# Fitting an antibody Fv to the LOB domain of LBD39

A largely helical surface that mixes greasy side chains with glutamines, glutamates and arginines poses a double problem: a binder must cover the nonpolar patches while giving partners to the polar groups it takes away from water. The target here was such a surface, on the LOB domain of Arabidopsis thaliana LOB domain-containing protein 39. All structures and binding effects below were computed, not measured in a laboratory.

Target: MSCNGCRVLRKGCSETCILRPCLQWIESAESQGHATVFVAKFFGRAGLMSFISSVPELQRPALFQSLLFEACGRTVNPVNGAVGMLWTRNWHVCQAAVETVLRGGTL

Starting Fv: VH: QVQLVQSGAEVKKPGASVKVSCKGSGYTITYFPMHWVRQAPGQRLEWIGEIDPQDGETKYNQKFKGRVTLTVDISASTAYMELSSLRSEDTAVYYCARARSPLLKGILSIWGQGTLVTVSS VL: DVVMTQSPLSLPVTPGEPASISCRSSQSLVDSDGIIFLNWYLQKPGQSPQLLIYGASVRASGVPDRFSGSGSGTDFTLKISRVEAEDVGVYYCMQALEPPPTFGQGTKVEIK

HC and LC mark residues of the binder's heavy and light chains, numbered sequentially along each chain rather than by an antibody scheme.

## Round 1

Two swaps came together: T to E at HC position 28 and L to K at HC position 103. In CDR-H1, the threonine had hydrogen-bonded to target Q24 through side chain and backbone. In CDR-H3, the leucine had rested against target A62, Q65 and S66. Predicted binding was reduced, and both swaps were dropped.

HC E28 kept the backbone bond but lacked the side-chain one. HC K103 bonded to target S66 but left A62, while neighboring HC P102 lost target P61 and A62. Either disturbance could have been responsible.

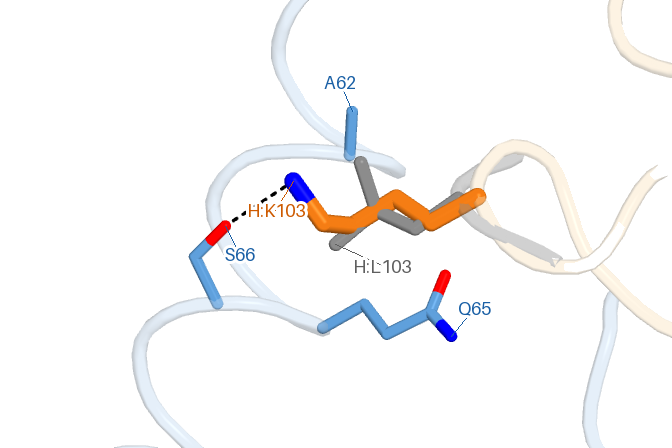
L to K at HC position 103 beside target A62, Q65 and S66, with the old side chain gray, the new one orange and target residues blue. Each close-up shows one of several predicted models, with close polar atoms joined by dashes; only those that persist from model to model count as bonds in the text.

## Round 2

The swap was Y to H at LC position 54, a framework tyrosine that lay against target Q95 and E99 and hydrogen-bonded to the latter. The calculation disfavored it, so tyrosine stayed.

Histidine preserved the hydrogen bond but not the packing, and LC S61 lost its backbone bond to target E99. The larger ring probably mattered for the surface it covered.

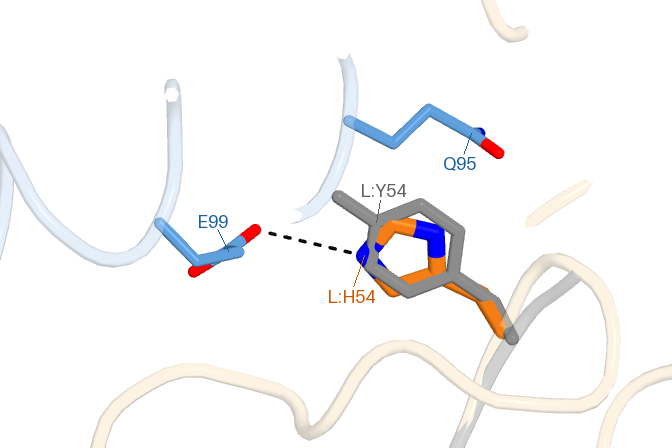
Y to H at LC position 54, with target Q95 and E99.

## Round 3

L to K at HC position 103 was paired with D to N at LC position 33, in CDR-L1. The leucine had contacted target A62, Q65 and S66, and the aspartate target L86. Predicted binding was essentially unchanged, and the starting design stood.

Lysine still met target A62 and Q65, and asparagine still met L86, suggesting that each largely replaced what had been there.

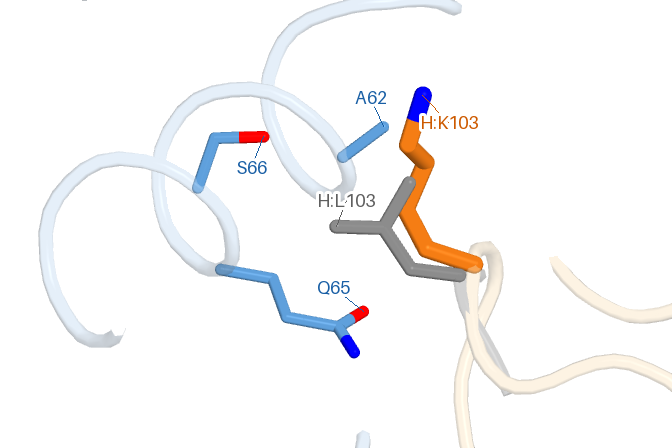
L to K at HC position 103, with target A62, Q65 and S66.

## Round 4

T to I at HC position 30 accompanied L to K at HC position 103. The CDR-H1 threonine had only grazed target L58, while the leucine lay along target A62, Q65 and S66. By the model, this variant was more likely to bind, and it became the best design so far.

HC I30 settled against target L58. HC K103 packed against target A62 and Q65 and hydrogen-bonded to S66. Since lysine had brought no gain in earlier pairings, the nonpolar isoleucine contact was a plausible contributor, but neither swap was tested alone.

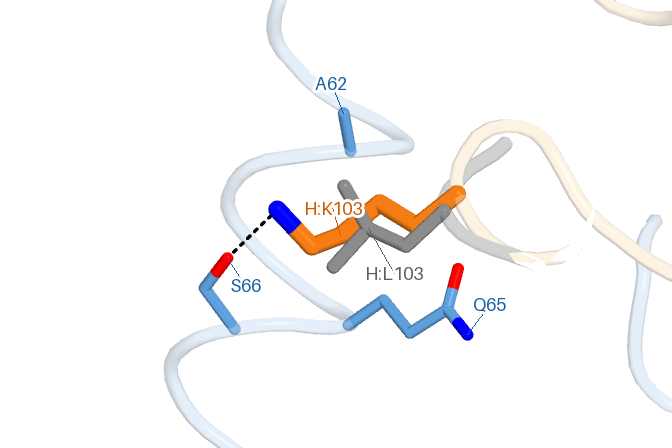
L to K at HC position 103, near target A62, Q65 and S66.

## Round 5

The swaps were T to Y at HC position 28, which had hydrogen-bonded to target Q24, and A to H at LC position 60, a CDR-L2 residue just within reach of target E99 and R103. The pair was disfavored by the calculation and discarded.

HC Y28 spread over target R20, P21 and Q24 and bonded to E15, while LC H60 bonded to target E27. However, the threonine's side-chain bond vanished, and HC P102 lost target W25, P61 and A62. Those losses may have outweighed the additions.

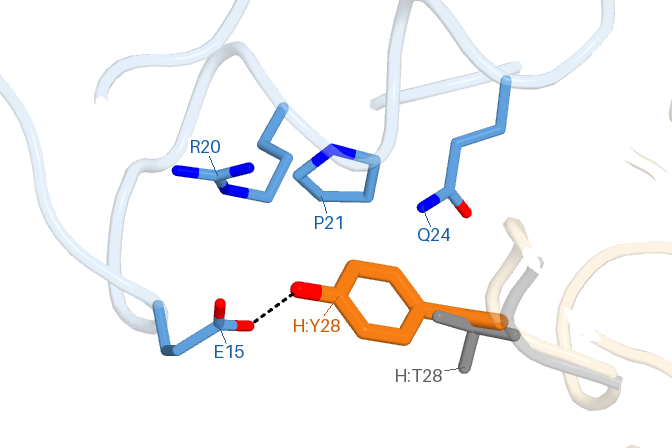
T to Y at HC position 28, with target E15, R20, P21 and Q24.

## Round 6

K to T at HC position 103 came with R to Y at LC position 59. The lysine had engaged target A62, Q65 and S66. The arginine had made a backbone bond with target R103, with their positive charges close together. Predicted binding held about level, and neither swap was kept.

HC T103 traded the bond to target S66 for one to Q65, and LC Y59 packed against target R103 without the like charge. The effects may have been small or may have cancelled.

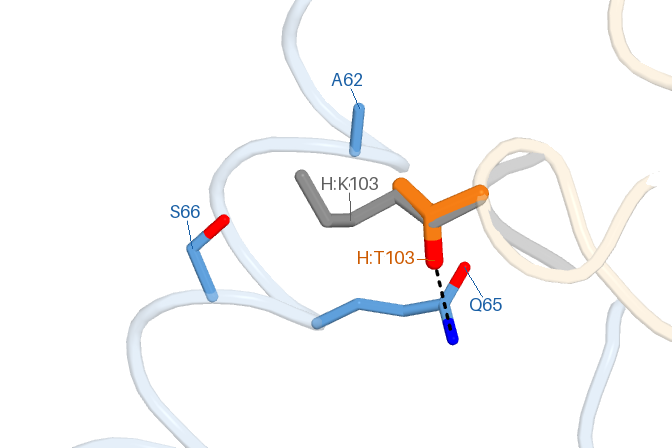
K to T at HC position 103, with target A62, Q65 and S66.

## Round 7

D to N at LC position 33, which leaned on target L86, was tried alone. The calculation showed no clear preference, so aspartate remained.

The similarly shaped asparagine made the same contact, suggesting that the charge mattered little here.

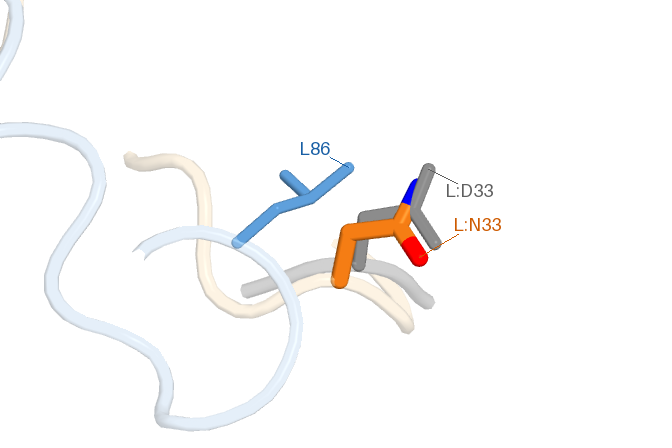
D to N at LC position 33, with target L86.

## Round 8

Next came A to Y at LC position 60, where alanine had scarcely reached target E99 and R103. Predicted binding improved, making this the best design so far.

Tyrosine packed against target E27, hydrogen-bonded to it and made a backbone bond with R103. A long aromatic side chain tipped with a hydroxyl seemed suited to spanning this gap. Histidine had also bonded to target E27, but without the packing and alongside another swap.

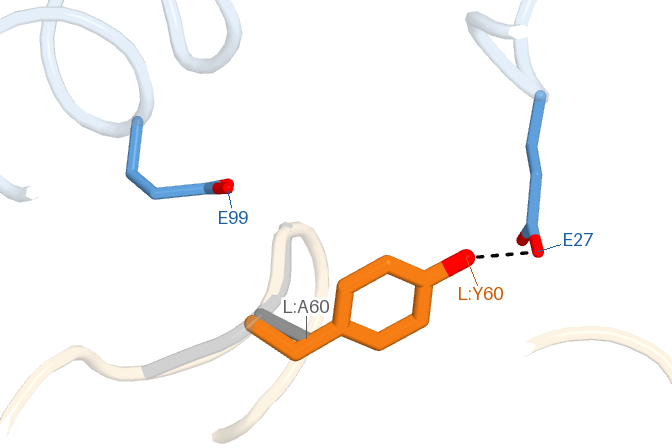
A to Y at LC position 60, with target E27 and E99.

## Round 9

CDR-H3 received R to K at HC position 100 and S to N at HC position 109. The arginine had lain against target W25 and formed a salt bridge with E99, while the serine only brushed E27. Predicted binding was sharply reduced, and the pair was dropped.

HC K100 kept the salt bridge but lost target W25, and HC N109 bonded to target E27. Packing elsewhere on target E27, H92 and Q95 also thinned. Lysine lacks arginine's flat, broad guanidinium group, a possible cause that this pairing could not isolate.

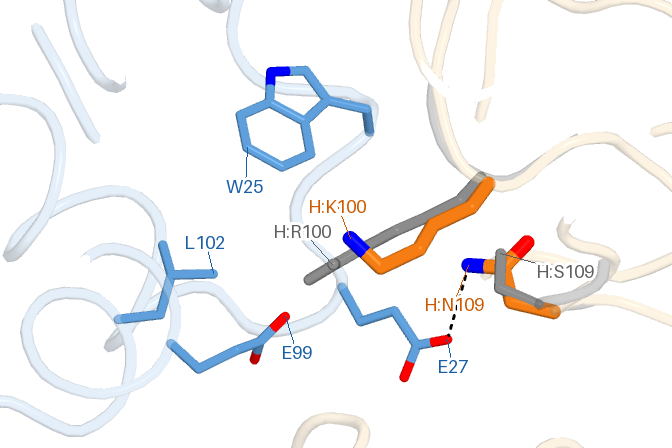
R to K at HC position 100 and S to N at HC position 109, with target W25, E27, E99 and L102.

## Round 10

S to N at LC position 61 altered a CDR-L2 residue whose backbone bonded to target E99. The variant was about as likely to bind, by the model, and was not adopted.

Asparagine kept that bond and added one to target S31. Target E27 gained a salt bridge with HC R100 but lost its packing with HC I110, perhaps an even exchange.

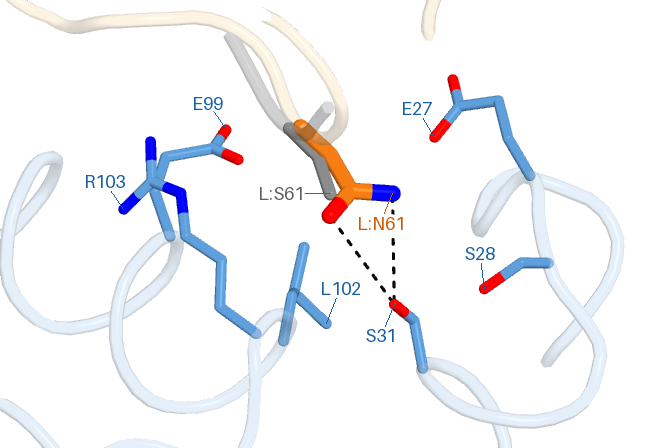
S to N at LC position 61, with target E27, S28, S31 and E99.

## Round 11

I to Y at HC position 110 was combined with S to W at LC position 61. The CDR-H3 isoleucine had packed against target E27, and the serine's backbone had bonded to target E99. The calculation favored the pair, and both entered the best design so far.

LC W61 gave up that bond, covered target E27 and S28, and hydrogen-bonded to S31. HC Y110 hardly met target E27, which gained a salt bridge with HC R100. Asparagine had reached target S31 without benefit, so the indole's broad packing was a plausible explanation, although the swaps were not separated.

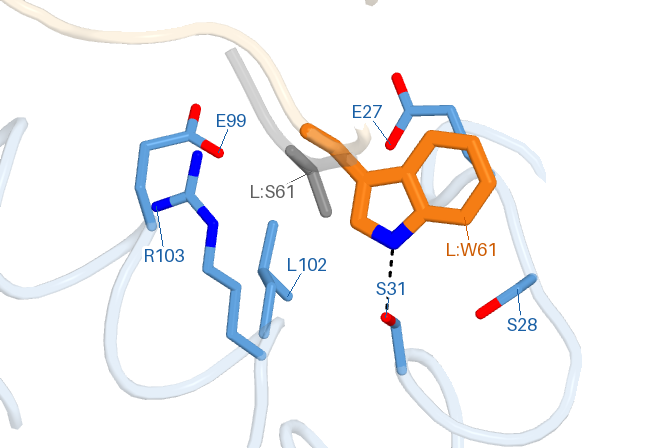
S to W at LC position 61, with target E27, S28, S31 and E99.

## Round 12

T to E at HC position 28 was tried with S to N at HC position 109. The threonine had bonded to target Q24, and the serine had skimmed target E27. Predicted binding stayed much the same, and neither was retained.

This time HC E28 kept both side-chain and backbone bonds to target Q24, possibly explaining the contrast with round 1. HC N109 bonded to target E27, while HC S101 lost its contacts with target W25 and Q65.

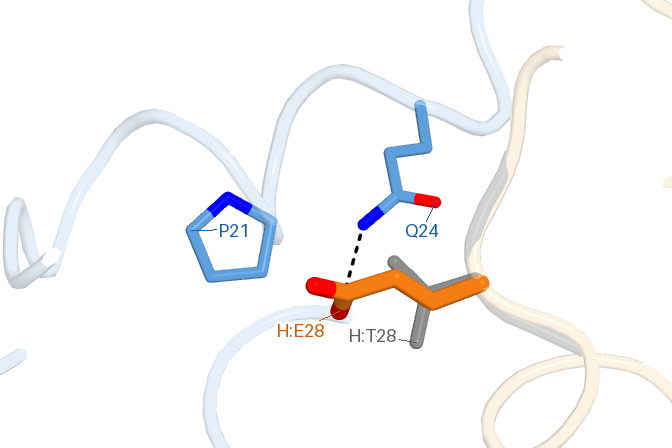
T to E at HC position 28, with target P21 and Q24.

## Round 13

S to N at HC position 109, at the fringe of target E27, was then tested alone. The calculation was indifferent, and serine stayed.

Asparagine again bonded to target E27, perhaps only repaying the cost of displacing water. Its neutrality pointed toward HC K100 as the trouble in round 9, though the surrounding design had since changed.

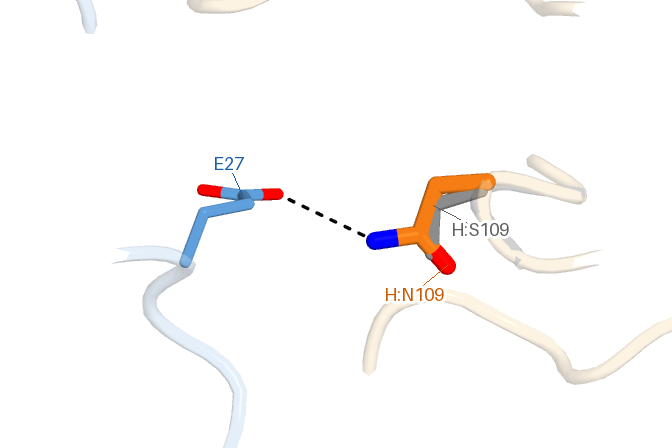
S to N at HC position 109, with target E27.

## Round 14

The swap was Y to N at HC position 110, where tyrosine made only glancing contact with target E27. By the model, the variant was less likely to bind, and tyrosine was kept.

Asparagine hydrogen-bonded to target E27, but that glutamate lost its salt bridge with HC R100 and its packing with LC Y60. A bulky residue here may have helped position those neighbors.

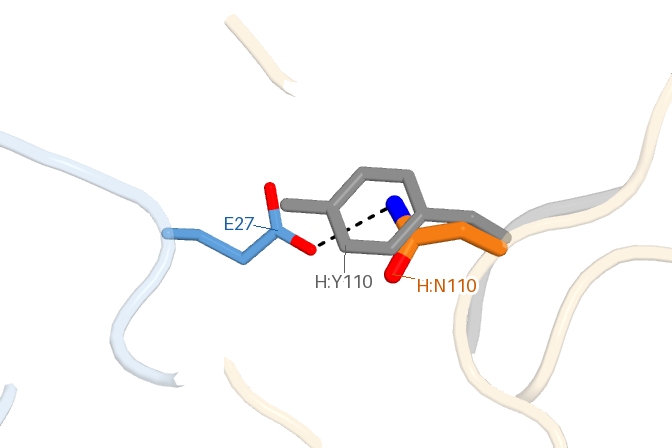
Y to N at HC position 110, with target E27.

## Round 15

F to T at HC position 32 replaced a CDR-H1 ring that sat against target Q24 and W25. The calculation strongly disfavored the swap, and it was discarded.

Threonine made no lasting target contact, and the same salt bridge and packing at target E27 disappeared. It was probably too short to fill the ring's place.

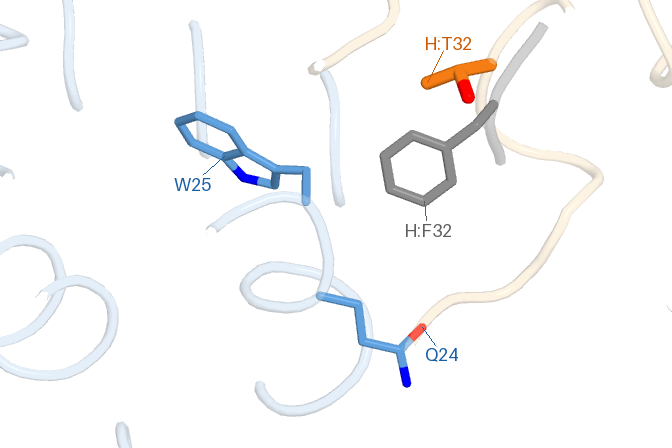
F to T at HC position 32, with target Q24 and W25.

## The final design and what the target wants

The best design overall came from round 11. It carried HC I30, K103 and Y110 with LC Y60 and W61. Its predicted binding was greatly improved over the start, and its interface was modelled with confidence.

Final Fv: VH: QVQLVQSGAEVKKPGASVKVSCKGSGYTIIYFPMHWVRQAPGQRLEWIGEIDPQDGETKYNQKFKGRVTLTVDISASTAYMELSSLRSEDTAVYYCARARSPKLKGILSYWGQGTLVTVSS VL: DVVMTQSPLSLPVTPGEPASISCRSSQSLVDSDGIIFLNWYLQKPGQSPQLLIYGASVRYWGVPDRFSGSGSGTDFTLKISRVEAEDVGVYYCMQALEPPPTFGQGTKVEIK

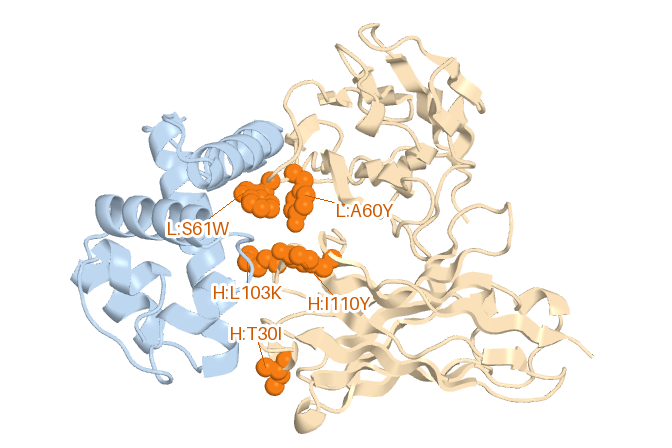
The final complex, with the target pale blue, the binder pale orange and side chains that differ from the start as orange spheres.

The predictions favored broad side chains that covered surface: phenylalanine at HC 32 against target Q24 and W25, tyrosine at LC 54 over target Q95 and E99, and tyrosine at LC 60 against target E27. Paired swaps also supported arginine at HC 100 between target E27 and E99, tryptophan at LC 61 near target S28 and S31, and a nonpolar residue at HC 30 against target L58. Threonine suited HC 28 beside target Q24, while HC 103 appeared to accept several side chains that packed against target A62 and Q65.

The predictions argued against shrinking the aromatics at HC 32, HC 110 and LC 54, and probably against shortening HC R100. An extra hydrogen bond alone was not enough: the favored designs added packing while leaving the existing anchors in place.